Scientist: The target is an Immunity protein 35 domain-containing protein from Actinomycetes, possibly just one domain of it. What is the site like?

Colleague: It spans a face of strands and the neighboring helices and loops, mixing aromatic and charged side chains. All structures and binding outcomes here come from prediction, not measurement.

Scientist: Here is the target: MKRAELFSAVAHEMKGLGFKRRKSNYEYVLDLGPGFEGWCSFADATKGEKTALWVATFVGVRSAEIENRILAWCGDVVPGWDGRFYVPTVSMNVGYLAPESQWREHRIDLAAHSVEDAIRPNLSDVTDIALDFLREHASYAGLAAAMKLDRGQLTERTMERLPIALALQGDMEGAHRELAPMRRQVDEAAYLAPRYLRYLQGFETEFPLERLREE

And the starting design, a 70-residue, three-helix minibinder: MNKKLKKMVKKLLEMLEKMAEDAEKFGNEEKMKKYERLIKEYRKMLEDAEDGDVESDWKYALRHLRHIIF

Each round alters the template, the best design so far. What do F26L in helix 1 and I68V in helix 3 do?

Colleague: They come out behind in the prediction. Binder Phe26 lay against target Gln185, Ala189, Leu192 and Ala193, and Ile68 against target Leu154. Both substitutions shrink hydrophobic side chains, but the variant cannot be placed reliably, so the cause is unclear.

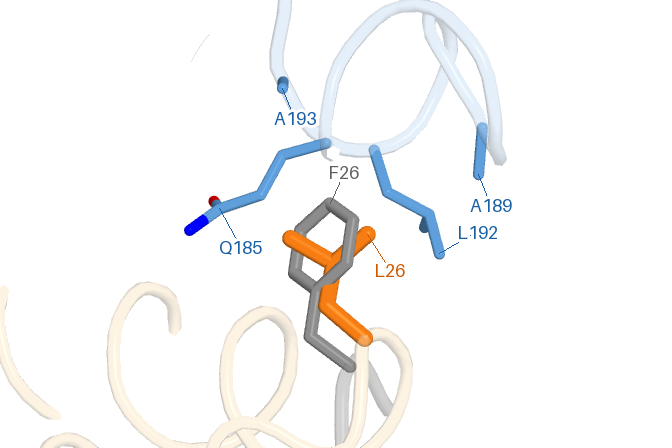
F26L by target Gln185, Ala189, Leu192 and Ala193, with old side chains gray, new ones orange and target residues blue. These views use one predicted model apiece and draw its polar contacts as dashes; the description keeps to bonds found in a majority of the models.

Scientist: How about M15Y in helix 1 with I69D in helix 3?

Colleague: That is a poorer predicted binder. Binder Met15 grazed target Val78 and Pro79, and Ile69's backbone hydrogen-bonded to target Arg195. Added bulk or charge might be responsible, but the new pose is too uncertain to say.

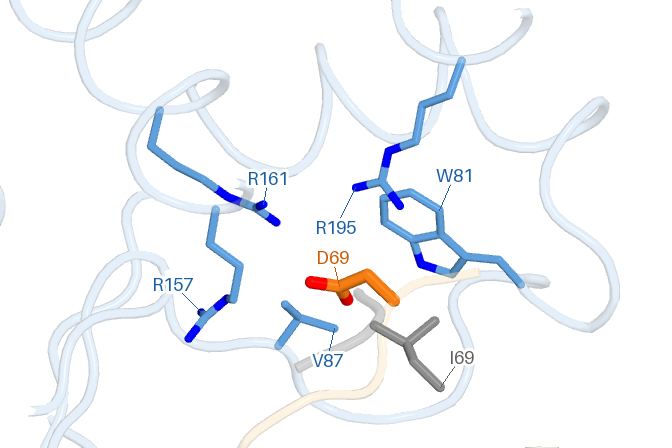
I69D laid onto the earlier pose, near target Arg157, Arg161 and Arg195.

Scientist: And N28R in the loop, K31D in helix 2 and I68A?

Colleague: They come out far ahead in the prediction and form the new template. Binder Asn28 had no stable partner; arginine makes a salt bridge with target Glu156 and a hydrogen bond to Gln185. Binder Asp31 hydrogen-bonds to target Thr155 where lysine only brushed the surface, though it sits near Glu156's like charge. Ala68 eases off target Leu154, and binder Met19 gains packing on target Glu156, Tyr191 and Leu192. The polar links plausibly help, but the three substitutions share the credit.

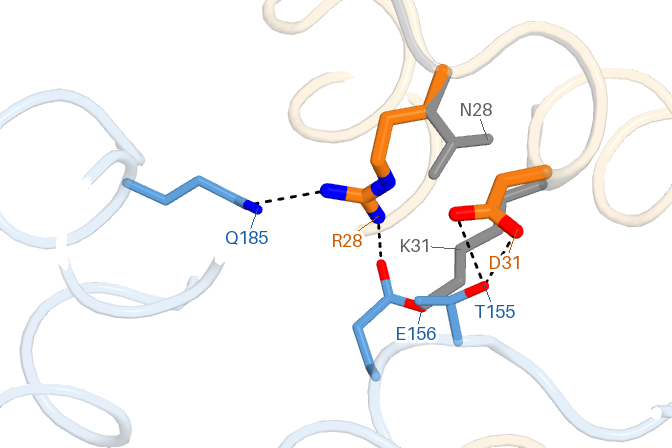
K31D and N28R by target Thr155, Glu156 and Gln185, with the old binder laid onto the new pose.

Scientist: What about D22F and K25N in helix 1?

Colleague: They are expected to hurt. Binder Asp22 hydrogen-bonded to the backbone of target Tyr191 and Leu192, and Lys25 to that of target Glu188. Phenylalanine cannot make such bonds and rests on target Gln185 and Glu188 instead, while the shorter asparagine finds no lasting contact.

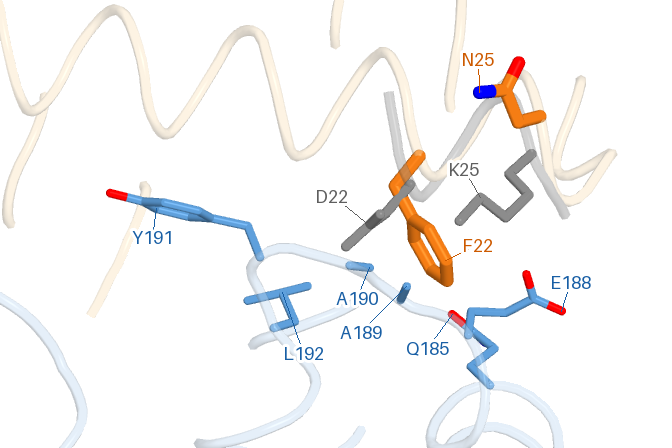
D22F and K25N beside target Gln185, Glu188, Tyr191 and Leu192.

Scientist: K59N and H67Y, in helix 3?

Colleague: The pair is predicted to be beneficial and is carried forward. Binder His67 packed on target Trp39 and Pro88. Tyrosine keeps Trp39, adds packing on target Ser41 and Phe58, and hydrogen-bonds to Glu27 and Ser41. A ring tipped with a hydroxyl suits this mixed aromatic and polar patch. Binder position 59 has no steady contact either way, so tyrosine is the likelier cause, though it is not isolated.

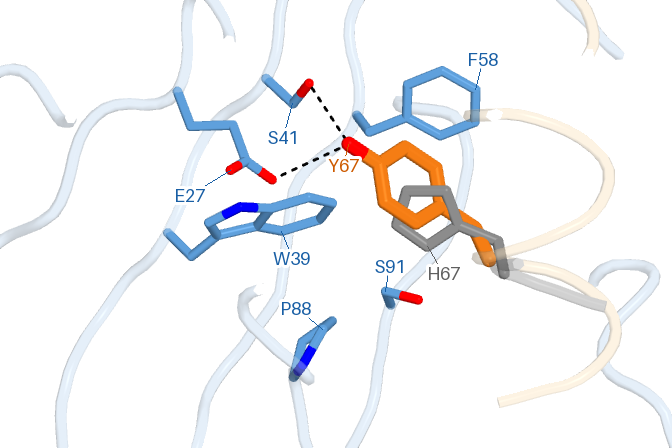
H67Y among target Glu27, Trp39, Ser41 and Phe58.

Scientist: What happens with M8L and L12G in helix 1?

Colleague: They are predicted to be neutral, so the template stays. Neither original residue held the target. Binder Leu8 now meets target Gly80, Trp81 and Arg84, and Gly12 skims Trp81. However, binder Lys34 loses its salt bridge with target Asp150, and binder Phe70 leaves target Phe85. Gains and losses may cancel.

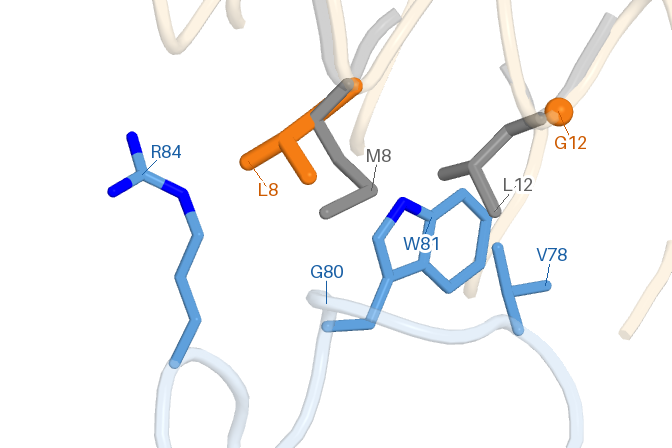
M8L and L12G near target Gly80, Trp81 and Arg84.

Scientist: Suppose we combine D22Y with Y60W in helix 3.

Colleague: That falls far behind in the prediction. Binder Tyr22 trades aspartate's backbone bond at target Tyr191 for one at Gln185. Binder Trp60 still covers target Ala43, Asp44 and Ala45 and adds Ala56, but loses tyrosine's hydrogen bond to target Glu105. Larger rings apparently do not replace those particular bonds.

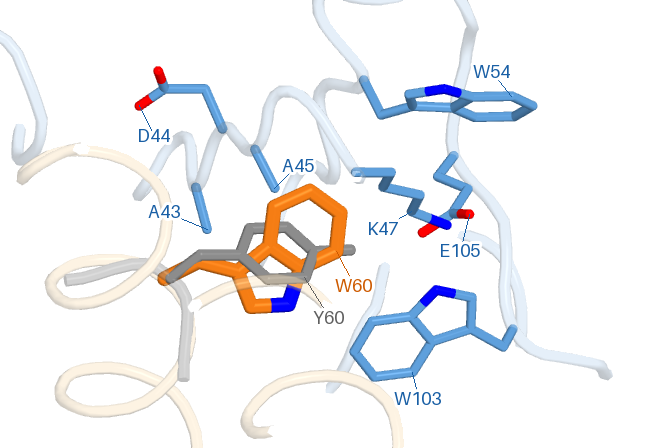
Y60W over target Ala43, Asp44, Ala45 and Glu105.

Scientist: F26L together with D31E?

Colleague: This is a much poorer predicted binder. The pose shifts, and binder residue 26 moves from target Glu188 to Leu192. Binder Glu31, a carbon longer than aspartate, loses the bond to target Thr155 and sits near negatively charged Glu156. That may leave repulsion with nothing to offset it.

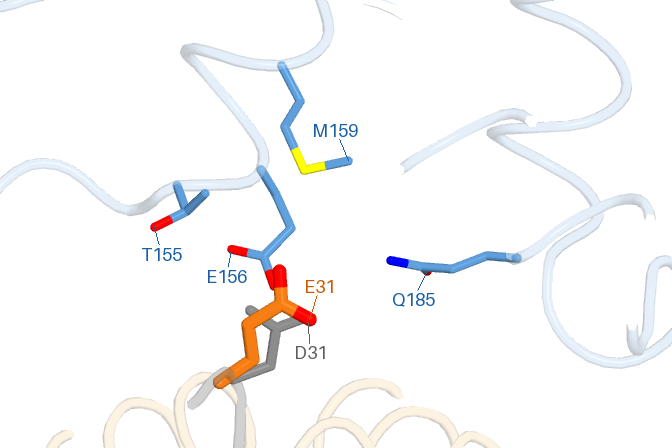
D31E near target Thr155 and Glu156, with the old binder laid onto the new pose.

Scientist: What of R28K and I69Q?

Colleague: They are predicted to be deleterious. Binder Lys28 retains the salt bridge that arginine makes with target Glu188 in this template, but loses its packing on Gln185. Gln69 settles on target Leu154, which isoleucine only brushed. The binder's Asp31 and Lys34 also lose their links to target Thr155 and Asp150, so preserving the charge at position 28 does not guarantee the surrounding network.

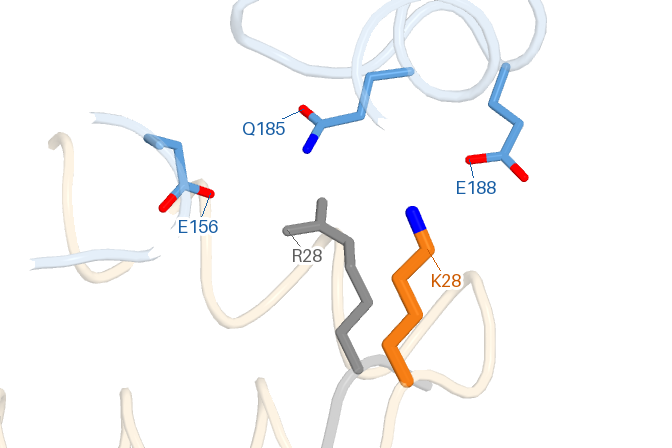
R28K with target Glu156, Gln185 and Glu188.

Scientist: And M15W with K18Y, both in helix 1?

Colleague: They are expected to hurt badly. Binder Met15 and Lys18 both lay against target Tyr191. Tyr18 stays there, while Trp15 contacts target Pro79 instead. Flexible chains may fit around Tyr191 better than rigid rings, but the contacts hardly explain so large a drop.

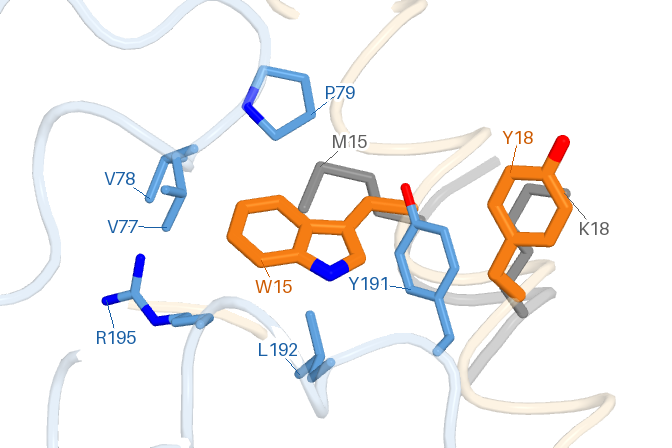
M15W and K18Y near target Pro79 and Tyr191.

Scientist: How do D22S and L38M, the latter in helix 2, fare?

Colleague: They come out about level in the prediction and are not kept. Binder Met38 packs on target Leu154 as leucine did. Ser22 gives up aspartate's backbone bond to target Tyr191, while binder Lys25 gains one to target Glu188. That bond at position 22 thus seems dispensable, and the earlier rings there may also have suffered from their bulk.

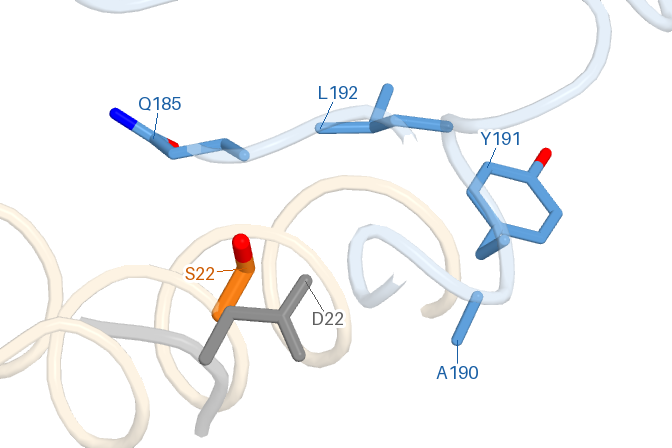
D22S near target Gln185, Tyr191 and Leu192.

Scientist: R37K in helix 2, plus I69V?

Colleague: The prediction puts them far behind. Binder Arg37 hydrogen-bonded to target Tyr96, whereas lysine has no steady partner. Binder residue 69 goes from skimming target Leu154 and Arg157 to a backbone bond with Arg195. Meanwhile, binder helix 1 loses packing on target Tyr191 and Leu192, which may outweigh that gain.

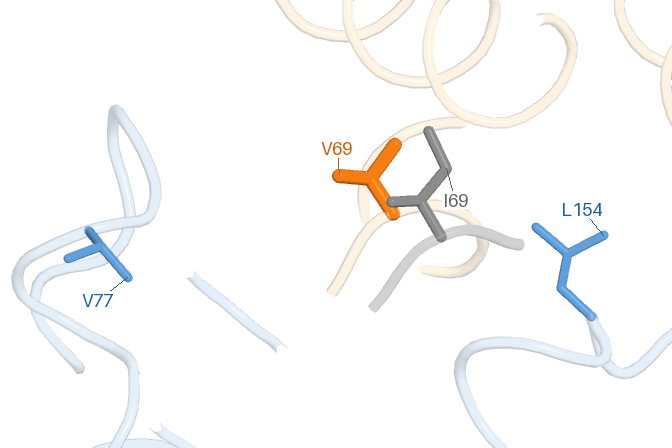
I69V near target Val77 and Leu154.

Scientist: What about R37H with R63W in helix 3?

Colleague: That gives a poorer predicted binder. Binder His37 also misses target Tyr96. Trp63 packs on target Glu27 and Ala43 but drops arginine's hydrogen bond to the Phe42 backbone, and binder Tyr67 loses its bond to target Ser41. Arginine's reach and hydrogen-bond donors may matter at both positions.

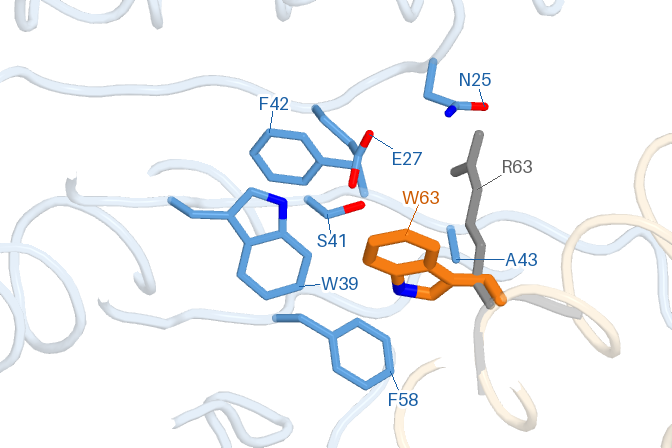
R63W by target Glu27, Ser41, Phe42 and Ala43.

Scientist: And F26L with H64R in helix 3?

Colleague: They are expected to help, and this becomes the template. Binder Leu26 nestles against target Arg184, Gln185 and Glu188, where phenylalanine met only Glu188. Binder Arg64 keeps histidine's contact with target Trp103 but not Phe58; arginine often lies well against aromatic rings. Since F26L also appeared in two losing rounds, the gain may come from Arg64 or depend on the combination.

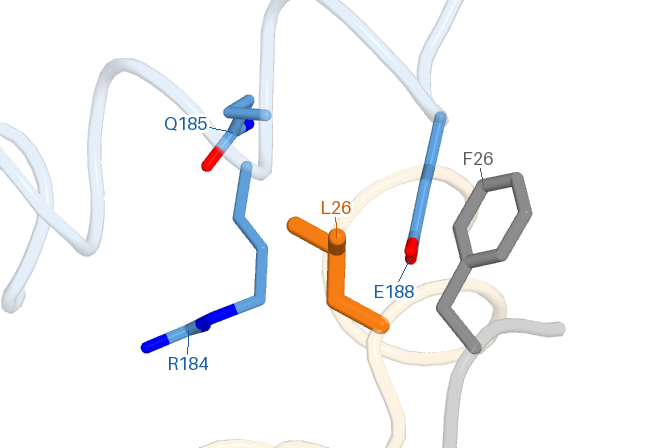
F26L against target Arg184, Gln185 and Glu188.

Scientist: What do K18G and G52E, in helices 1 and 2, do?

Colleague: They are predicted to be strongly deleterious. Glycine removes binder Lys18's packing on target Tyr191, and binder Met19 loses target Glu156, Tyr191 and Leu192. Binder position 52 has no stable contact before or after. Glycine may also loosen helix 1.

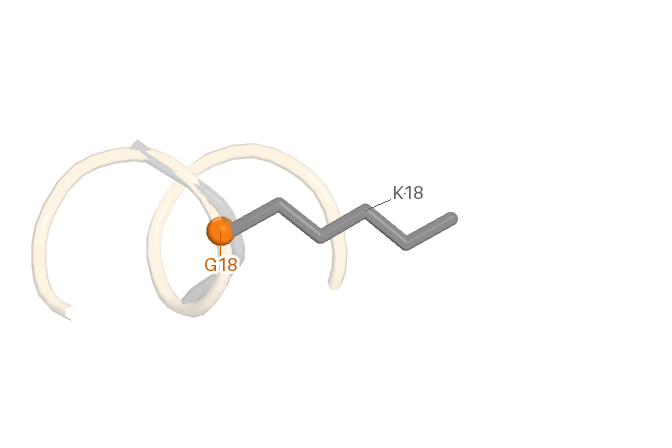
K18G with the old binder laid onto the new pose and no target residue near enough to draw.

Scientist: K18G with E30K in helix 2 and S56I in helix 3?

Colleague: These come out far behind in the prediction. Binder Lys30 gains a salt bridge with target Asp150 that glutamate lacked, and Ile56 loses serine's light touch on target Asp44 and Thr46. Gly18 only grazes target Tyr191. Both designs with Gly18 fare badly, which suggests the side chain matters.

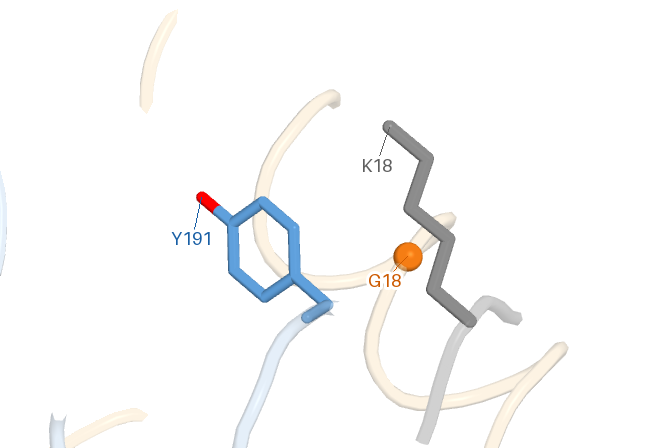
K18G beside target Tyr191.

Scientist: How about L38V, R64K and A68D?

Colleague: They make a far poorer predicted binder. The shorter binder Val38 no longer reaches target Leu154, while Lys64 stays on target Trp103. Asp68, like alanine, makes only glancing contacts, but it brings a charge near Leu154. That hydrophobic residue may be poorly served by both substitutions around it.

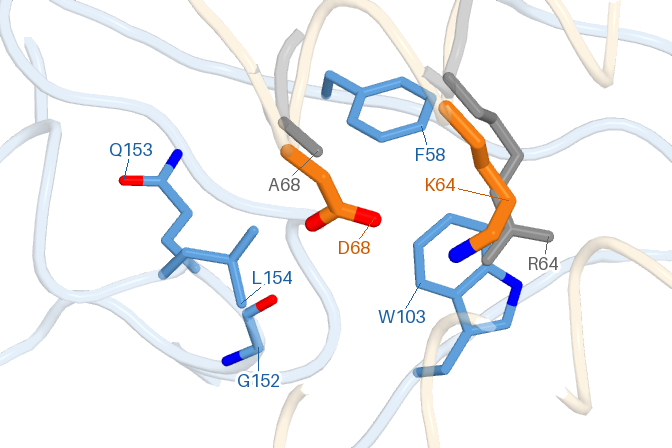
A68D and R64K with target Gln153, Leu154 and Trp103.

Scientist: And D22R and A23D in helix 1, with F70A at the binder's tail?

Colleague: They are expected to hurt greatly. Binder Arg22 swaps its backbone bonds at target Tyr191 and Leu192 for a salt bridge with Glu156, while Asp23 puts a like charge near that glutamate, where alanine made no steady contact. Ala70 loses phenylalanine's packing on target Val78, Gly80, Trp81 and Phe85, and its backbone bond moves from Arg161 to Arg157. Uncovering that hydrophobic patch is probably costly, though any of the three could contribute.

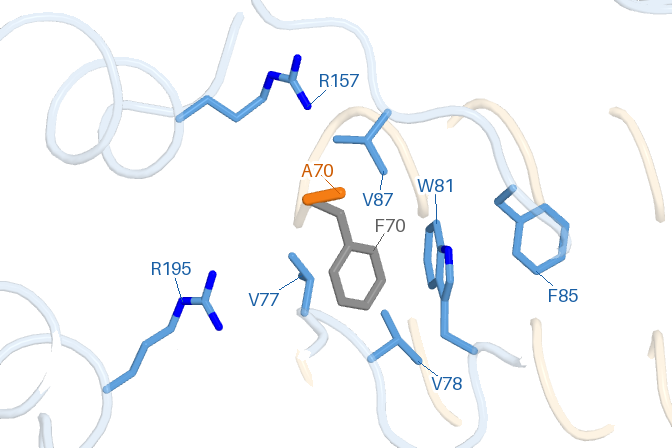
F70A among target Val78, Trp81, Phe85 and Arg157.

Scientist: Which design is best overall?

Colleague: The one carrying F26L, N28R, K31D, K59N, H64R, H67Y and I68A. It is a far better predicted binder than the start, with a confidently modelled interface: MNKKLKKMVKKLLEMLEKMAEDAEKLGREEDMKKYERLIKEYRKMLEDAEDGDVESDWNYALRRLRYAIF

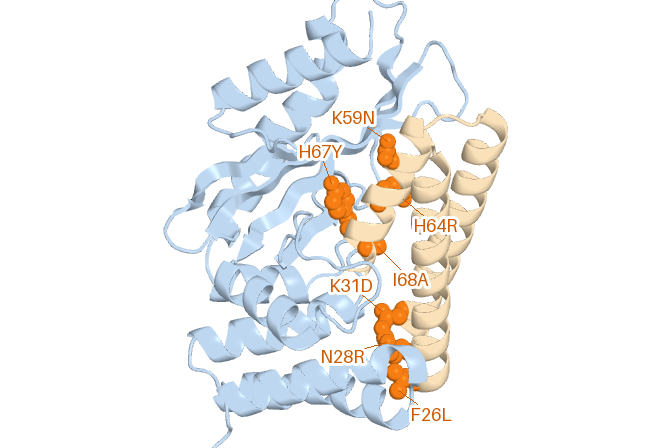
The final complex, target pale blue and binder pale orange, with substituted side chains as orange spheres.

Scientist: So what does this target want from a binder?

Colleague: On the target's strands, the predictions favor rings and hydrogen bonds: binder Tyr67 at target Glu27, Trp39 and Ser41, Tyr60 at Glu105, Arg63 at the Phe42 backbone and Arg64 against Trp103. The unvaried binder Asp57 bonds to target Thr46.

For hydrophobic packing, they favor binder Phe70 at target Trp81 and Phe85, leucine or methionine at binder position 38 for target Leu154, and the flexible binder Lys18 and Met19 against target Tyr191. Around target Asp150, Thr155 and Glu156, they favor binder Lys34, the short Asp31 and Arg28, respectively.

They disfavor bulk at binder position 22, glycine at 18, replacing Arg37, shrinking 38 or 70, and acids at 23, 68 or 69. Each of these lessons rests on combined substitutions, so single-position assignments remain inferences.